The target was the Phage-Barnase-EndoU-ColicinE5/D-RelE like nuclease 2 domain-containing protein from bacteria.

Target sequence: MTWKLVNYCDENDYRAHFVRVYCSGPINTHDGIAVRFRRDQFDHCFYESTRRNGIKDQFSGVRAERIDWIKATLEDPSACQLAGWDAQKRRYDHNRRVALVKGNYVVVISLKSKTTANFVTAYLMDTPASLQKLTKAPKWVPPP

Starting minibinder sequence: QPPMTEAEAVAQIREVMRRSGRLSFAFSVLLDFYERSSREESDAFVARYGTTEDEVFDMDDDEFRALVEKILAQ

In silico complex, binder last:
């Protein structure tokens, strides 16, 4: 696996890449969690909002060029595993969300079982808010 | 960051479907809703539409389209 950038001219090439690499079967984390991806999550991950209304409306080449970093992070035994904040329970919930962090890159998964998860999103920690959120998170403790 | 309400999620789904018709943007709104909603808002959504986050992840395209159509029928 490489931490190299993927360089296409067209959003549709990134979409085909995502479908081929991620949507054809699960990607296992280093510690054996099978992560499944939906085609719809391409738009969730690689579009951003330009209007402060939360509605995604612009493709981000900067996010898309890091498309291989999702798999590299999931498979990297050195990635830090952090418990995700659960807004519904108002606490960190080790049974629901895990953030896997390598350098300034974050992959978020949602646990379905001890060995299965859904991919949620991935991003660079490039804002004070994203950095602050992760510095507060405890290390993930796998559920019994 | 303020919790996302059910009403805000429905309004955003309506807008993305009006603007683009792309179900993937509606899916993105629902992911944001599940990430940011309070327990009360999430419970209200589940009661109204009968669908949890895990169930949404497992939907095929036809099932998800049907969910979006149910939401938009409000």
């Amino acid at each position: 696996m490489t931490w190299k950038l993927v360089n296409y001219c067209d959003e549709n090439d990134y979409r085909a890449h995502f479908v081929r690499v991620y949507c054809s079967g699960p990607i296992n984390t280093h510690d054996g969690i099978a992560v499944r991806f939906r085609r719809d999550q391409f738009d969730h991950c690689f579009y951003e909002s330009t209007r402060r209304n939360g509605i995604k409306d612009q493709f981000s080449g900067v996010r898309a060029e890091r498309i291989d970093w999702i798999k590299a992070t999931l498979e990297d035994p050195s990635a830090c595993q952090l418990a995700g904040w659960d807004a519904q329970k108002r606490r960190y919930d080790h049974n629901r969300r895990v953030a896997l962090v390598k350098g300034n890159y974050v992959v978020v998964i949602s646990l379905k079982s001890k060995t299965t998860a859904n991919f949620v999103t991935a991003y660079l920690m490039d804002t004070p808010a994203s950095l602050q959120k992760l510095t507060k998170a405890p290390k993930w403790v796998p559920p019994p | 960051q303020p919790p996302m309400t059910e009403a805000e999620a429905v309004a955003q789904i309506r807008e993305v479907m009006r603007r683009s018709g792309r179900l993937s943007f509606a899916f993105s709104v629902l992911l944001d809703f599940y990430e940011r909603s309070s327990r009360e808002e999430s419970d209200a959504f589940v009661a109204r539409y009968g669908t949890t986050e895990d169930e949404v992840f497992d939907m095929d395209d036809d099932e998800f389209r049907a969910l979006v159509e149910k939401i938009l029928a409000q």

All structures and binding changes described here were predicted by computer, not measured in the laboratory.

When F25A, R39F and D61S were introduced into the starting design, the initial template, predicted binding was greatly weakened. Phe25 in binder helix 2 had rested against target Asp43 and Tyr47, whereas alanine only grazed Asp43. In helix 3, Phe39 kept little of the arginine's contact with target Gln88. Ser61 removed a negative charge near target Asp40, but the lost packing may have outweighed that relief.

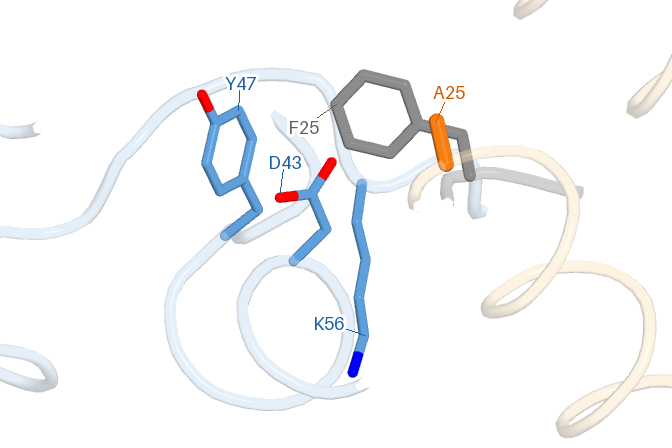
F25A beside target Asp43, Tyr47 and Lys56, with the old side chain in gray, the new one in orange and target residues in blue. Only one of the repeated predictions is pictured each time, with dashes for its possible hydrogen bonds; the discussion ignores those that don't recur across predictions.

The net result of L23G, F27Y and L31M was essentially unchanged predicted binding, and the template was retained. Tyr27 lay against target Arg38, Asp40 and Gln41 just as phenylalanine had, suggesting room for a hydroxyl group. Met31 touched target His44 more lightly than leucine, and binder position 23 had no stable contact before or after.

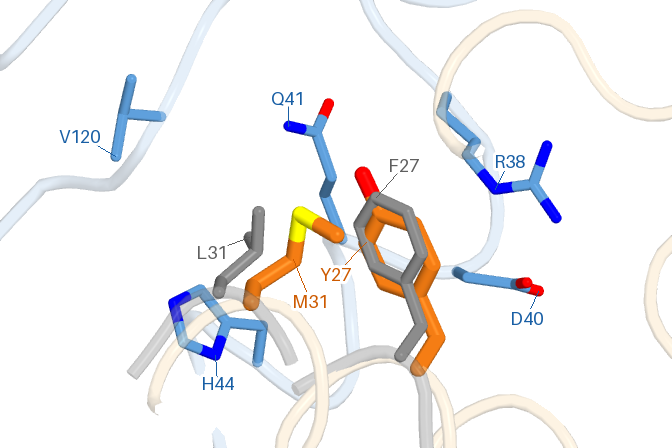
F27Y and L31M with target Arg38, Asp40, Gln41 and His44.

The modelled grip of the L31F, R39L and D54Q mutant loosened, and it was set aside. Phe31 reached target Val120 as well as His44, and Leu39 still met target Gln88. In helix 4, Gln54 gained a hydrogen bond to target Asn118 and lay against Lys112, while binder Asp58 lost its salt bridge to that lysine. The added contacts may not have repaid this loss.

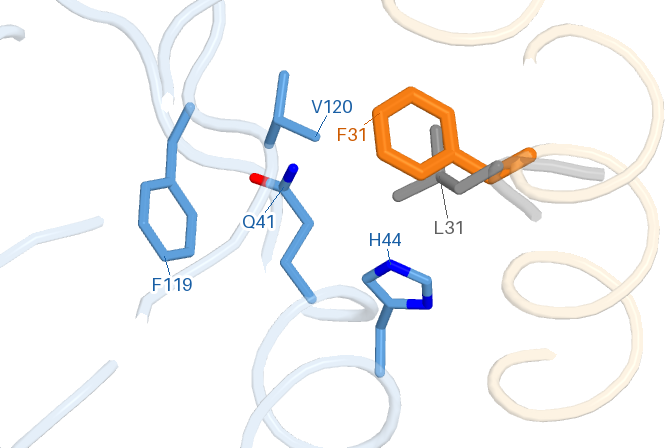
L31F with target Gln41, His44, Phe119 and Val120.

The Y34F, R36Q and S42D mutant was predicted to be a much weaker binder than the template. Phe34 hydrogen-bonded through its backbone to target Arg97 as well as Arg96, Gln36 remained peripheral, and Asp42 traded the serine's hydrogen bond to target Gln88 for a salt bridge to Arg96. However, binder Glu53 lost its pairing with Arg96, as did binder Glu35 with Arg97. The new carboxylate may have competed with existing ones.

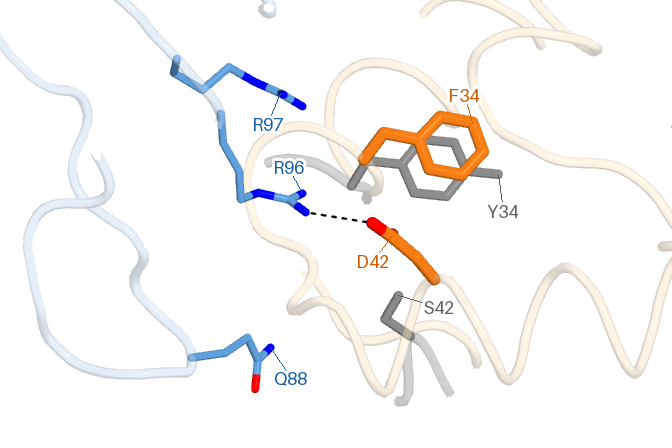
Y34F and S42D near target Gln88, Arg96 and Arg97.

As a result of E15L, L23Y and F64S, computed affinity decreased sharply. Leu15 in helix 1 preserved the contact with target Ile55, Tyr23 found no stable partner, and binder position 64 stayed at the margin. Elsewhere, binder Ser42 lost its hydrogen bond to target Gln88, and target Lys112 switched from binder Asp58 to Asp54. These changes did not readily explain the drop; replacing the large Phe64 with serine may have disturbed the binder's own packing.

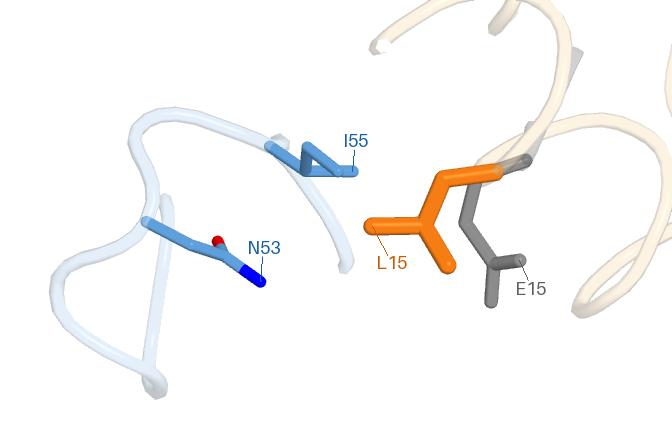
E15L beside target Asn53 and Ile55.

When S24A, F25L and E35L were introduced, predicted binding improved, and this mutant became the template. Leu35 gave up salt bridges to target Arg97 and Lys133 and settled against the nonpolar Val120. Ala24 stayed against target Asp40 and Asp43 without the serine's hydrogen bond. Leu25 made only glancing contacts, but binder Arg22 now lay against target Tyr47 and hydrogen-bonded to it, perhaps compensating for the missing ring. Covering Val120 with a hydrophobic side chain was a plausible benefit, although no edit was tested alone.

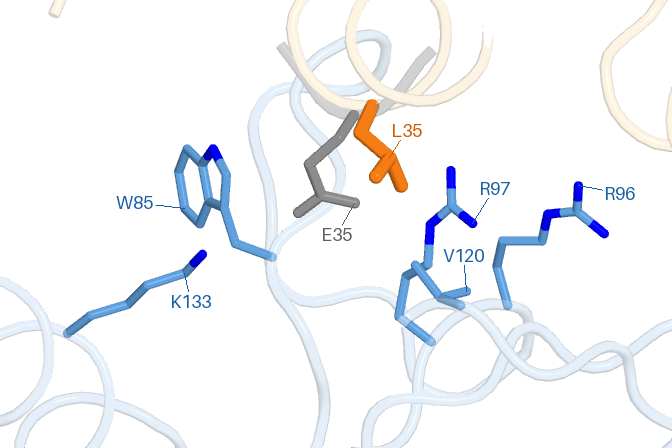
E35L among target Trp85, Arg97, Val120 and Lys133.

The overall effect of E15M, R36V and E53V was poorer predicted binding. Met15 still rested on target Ile55, and Val36, like the arginine before it, only brushed the target. Val53 lost the glutamate's salt bridges to target Arg96 and Arg97, and binder Tyr34 gained contacts with those residues. Binder Phe57 also ceased to pack against target Arg38, so the decline could not be assigned to the lost charge alone.

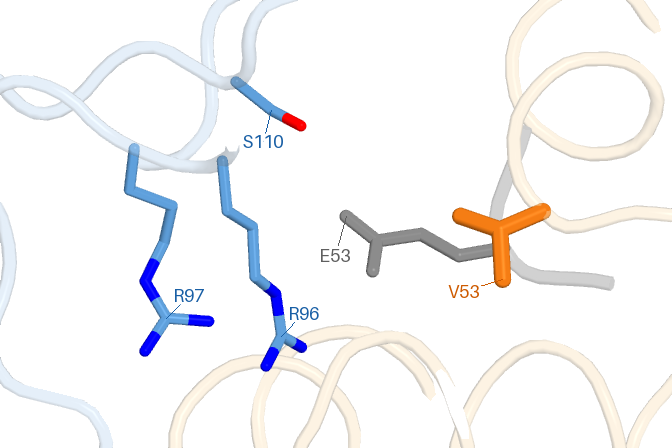
E53V near target Arg96, Arg97 and Ser110.

With F27W, L35Q and R39K, the binder's modelled grip loosened. Trp27 added target Gln41 to its neighbours Arg38 and Asp40, and Lys39 stayed on target Gln88. Gln35 exchanged packing against target Val120 for a hydrogen bond to Arg97, while binder Val56 lost its backbone hydrogen bond to target Arg38. The result was consistent with a preference for a nonpolar residue at binder position 35.

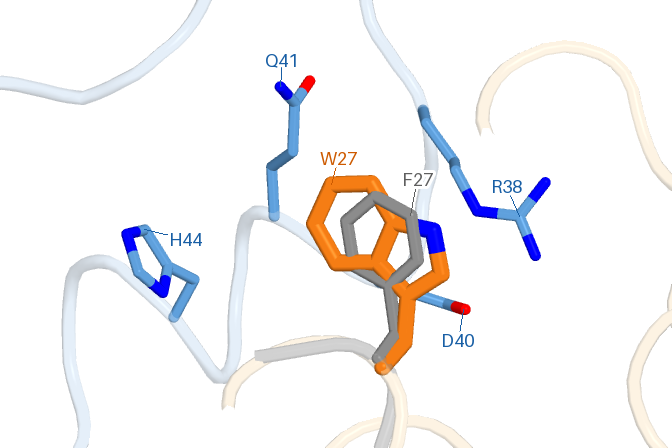
F27W with target Arg38, Asp40, Gln41 and His44.

The R22V, L31S and S37T mutant was a far weaker predicted binder than the template. It could not be placed reliably on the target, so its contacts were unknown. In the template, Arg22 had formed a salt bridge with target Asp43 and a hydrogen bond with Tyr47, Leu31 had covered target His44, and Ser37 had been marginal. Shortening the side chains at both 22 and 31 may have removed too much support.

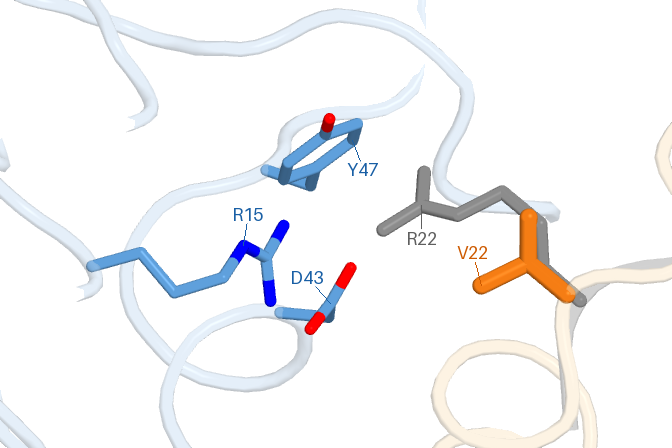
R22V, laid onto the template's pose, near target Arg15, Asp43 and Tyr47.

Following S37A, E53M and F57N, predicted affinity fell steeply. Phe57 had nestled among target Arg36, Phe37, Arg38, Gln41 and Asn118, of which the smaller, polar Asn57 retained only Asn118. Met53 lost the salt bridges to target Arg96 and Arg97. Ala37 gained a backbone hydrogen bond to target Gln88, but binder Arg39 and Ser42 let go of that residue. Removal of the well-enclosed aromatic ring was a likely contributor.

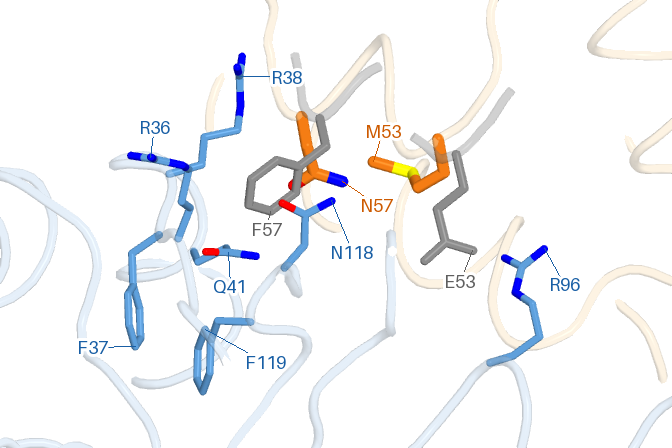
F57N and E53M with target Arg36, Phe37, Arg38, Gln41, Arg96 and Asn118.

When R22S, A24S and E53W were introduced, predicted binding was left essentially unchanged, and the template was kept. Ser22 and Trp53 gave up salt bridges and only skimmed target Asp43 and Arg96, respectively. The binder shifted, with Ser24 hydrogen-bonding to target Asp43 and the Asp40 backbone, and binder Asp32 to target His44. These new bonds may have offset the losses; in this pose, neither Arg22 nor Glu53 appeared indispensable.

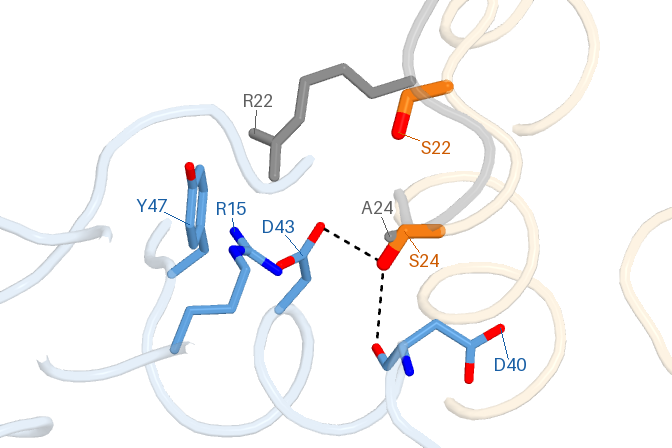
A24S and R22S near target Arg15, Asp40, Asp43 and Tyr47.

The net result of A24S, R39P and D61E was much poorer predicted binding. The contacts did not account for it: Ser24 added a hydrogen bond to target Asp43, Pro39 still met target Gln88, and Glu61 no longer sat near the like-charged target Asp40. Proline restricts the backbone and lacks an amide hydrogen, so it may have distorted helix 3.

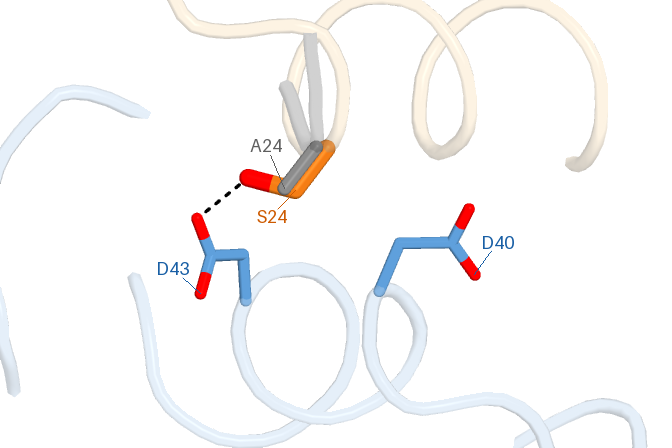
A24S beside target Asp40 and Asp43.

The modelled grip of the R39D, E53W and V56L mutant tightened, and it became the template. Whereas Arg39 had leaned on target Gln88, Asp39 formed salt bridges with target Arg96 and Arg97, despite the nearby acidic Asp86 and Asp93. Trp53 only brushed Arg96, and Leu56 preserved the backbone hydrogen bond to target Arg38. Binder Tyr34 gained hydrogen bonds to target Arg97 and Ser110. In effect, the arginines' acidic partner moved from binder position 53 to 39, possibly a better arrangement, though the gain belonged to the edits together.

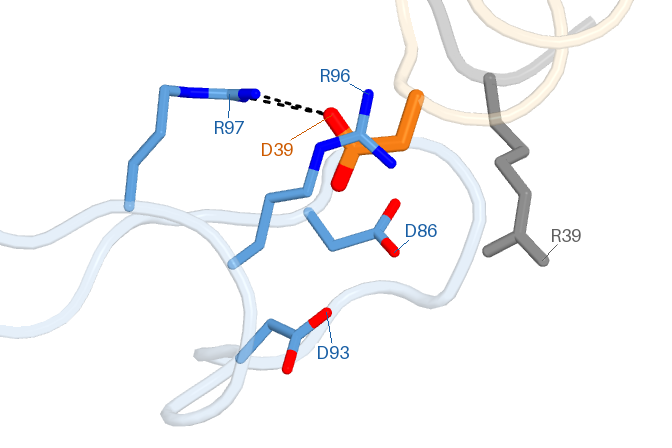
R39D, with the old binder laid onto the new pose, among target Asp86, Asp93, Arg96 and Arg97.

The A24S, E40A and D58E mutant was predicted to bind more weakly than the new template. Ser24 again hydrogen-bonded to target Asp43, and Glu58 maintained the salt bridge to target Lys112. Ala40 lost most of the glutamate's packing against target Gln88, and binder Asp61 came close to target Asp40. The reduced packing and added repulsion may both have contributed.

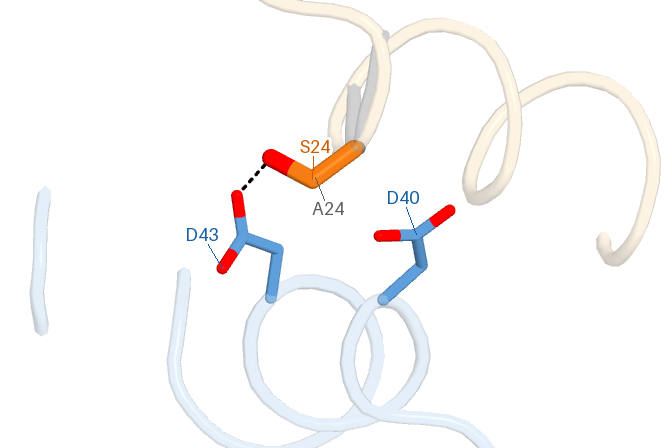
A24S with target Asp40 and Asp43.

As a result of D32H, D58Q and M59Q, computed affinity decreased greatly, and no reliable bound arrangement emerged. In the template, Asp32 had hydrogen-bonded to target His44, Asp58 had paired with target Lys112, and the Met59 backbone had bonded to target Arg38. Glutamine cannot form a salt bridge, and removing two acidic residues may have reduced attraction to a site rich in basic side chains.

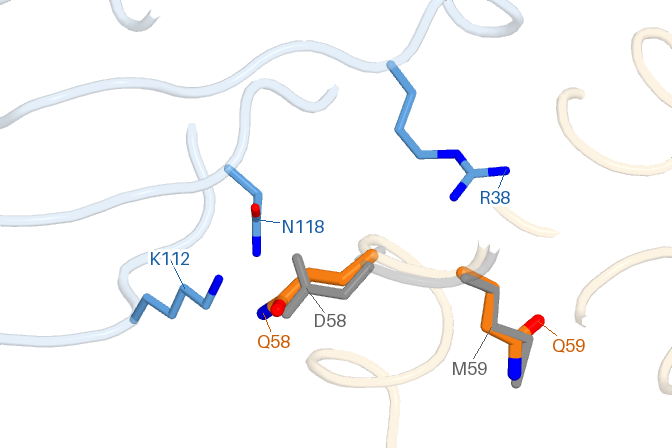
D58Q and M59Q, laid onto the template's pose, near target Arg38, Lys112 and Asn118.

When L25T, D39V and F57Y were introduced, predicted binding was weakened. Thr25 remained peripheral, while Val39 lay against target Arg96 and Arg97 but could not pair with their charges. Tyr57 gained hydrogen bonds to target Gln41 and the Phe119 backbone, yet lacked the phenylalanine's backbone bond to target Arg38. Binder Tyr34 also lost its hydrogen bond to Arg97. The losses around these arginines probably outweighed the gains.

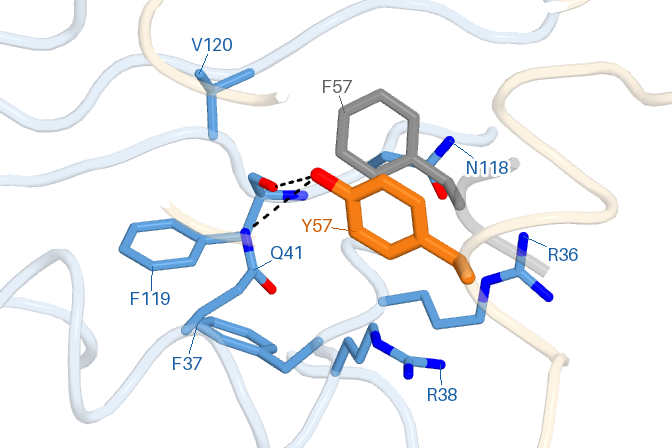
F57Y among target Arg38, Gln41, Asn118 and Phe119.

The overall effect of A24L, L25A and F57Y was far poorer predicted binding, with no trustworthy placement on the target. Ala24 had fitted against target Asp40 and Asp43, where leucine may have been too bulky. Leu25 had made only light contacts, and Phe57 had sat against target Asn118. Because an earlier mutant with Tyr57 had still docked, that edit alone seemed an unlikely cause.

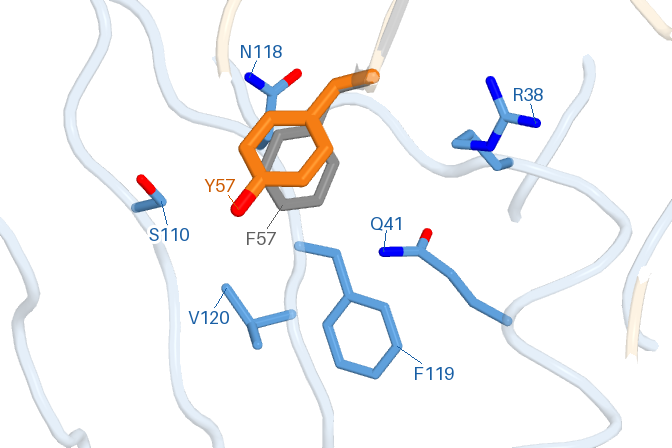
F57Y, laid onto the template's pose, with target Arg38, Gln41, Asn118 and Phe119.

With R22V, D32K and Y34W, the modelled grip loosened drastically, and the binder's position became uncertain. Arg22 had engaged target Asp43 and Tyr47, Asp32 had bonded to target His44, and Tyr34 had lain against target Arg97, Ser110 and Val120. Lysine reversed a charge facing a largely basic site, and tryptophan replaced a hydrogen-bonding phenol with a larger ring system. Either could have compounded the loss of binder Arg22.

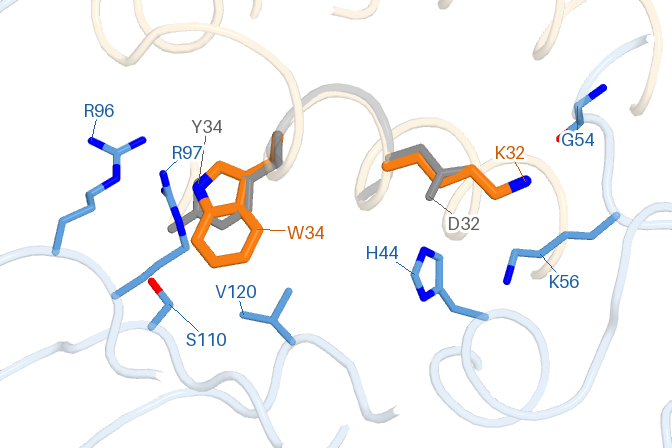
Y34W and D32K, laid onto the template's pose, near target His44, Lys56, Arg97, Ser110 and Val120.

The L31M, E40L and F57I mutant was predicted to be a much weaker binder than the template and gave no dependable complex. Leu31 had covered target His44 and Val120, Glu40 had rested on target Gln88, and Phe57 had contacted target Arg38 and Asn118. Met31 had been tolerated in the starting design, which pointed tentatively to the other edits; branched isoleucine may have been a poor substitute for a flat ring.

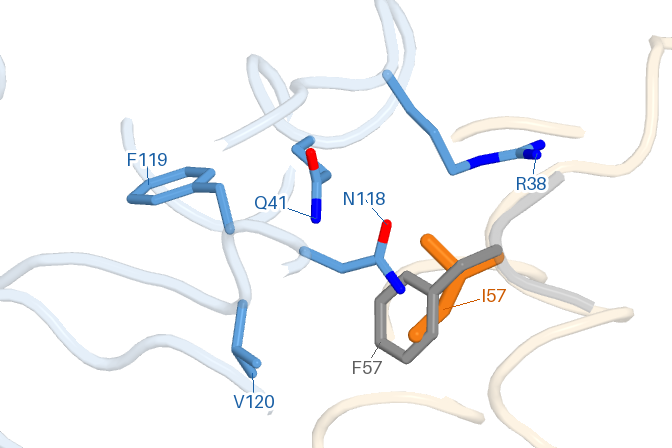
F57I, laid onto the template's pose, with target Arg38, Gln41 and Asn118.

The best design carried S24A, F25L and E35L together with R39D, E53W and V56L. It was predicted to bind far better than the starting design, and its interface was modelled with confidence.

Final sequence: QPPMTEAEAVAQIREVMRRSGRLALAFSVLLDFYLRSSDEESDAFVARYGTTWDELFDMDDDEFRALVEKILAQ

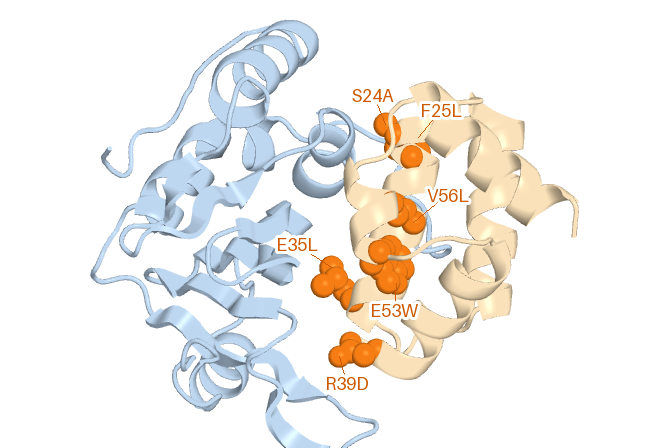
The whole final complex, with the target in pale blue, the binder in pale orange and side chains that differ from the start as orange spheres.

Because edits always came in groups, the preferences at individual positions remained inferences. Along binder helix 2, the predictions favored a small Ala24 against target Asp40 and Asp43, an aromatic residue at 27 against target Arg38, and leucines at 31 and 35 over the target's His44 and Val120 patch. Polar support came from binder Asp32 at target His44, binder Tyr34 at target Arg97 and Ser110, and binder Arg22 at target Asp43 and Tyr47. In and just after helix 4, they favored Phe57 against target Asn118, with the backbone at binder positions 56, 57 and 59 holding target Arg38. They also favored acidic partners for the target's basic residues: binder Asp39 for Arg96 and Arg97, assisted at Arg96 by the binder's own Asp43, and binder Asp58 for Lys112. Binder position 53 did not need to stay charged.

The predictions disfavored mutants that replaced binder Asp32, Tyr34, Phe57 or Asp58, or that placed valine at 22, a bulky residue at 24, a polar residue at 35 or proline at 39. Extra hydrogen bonds were not enough to raise predicted affinity; the favored design combined nonpolar cover over target Val120 with well-placed carboxylates at the surrounding basic residues.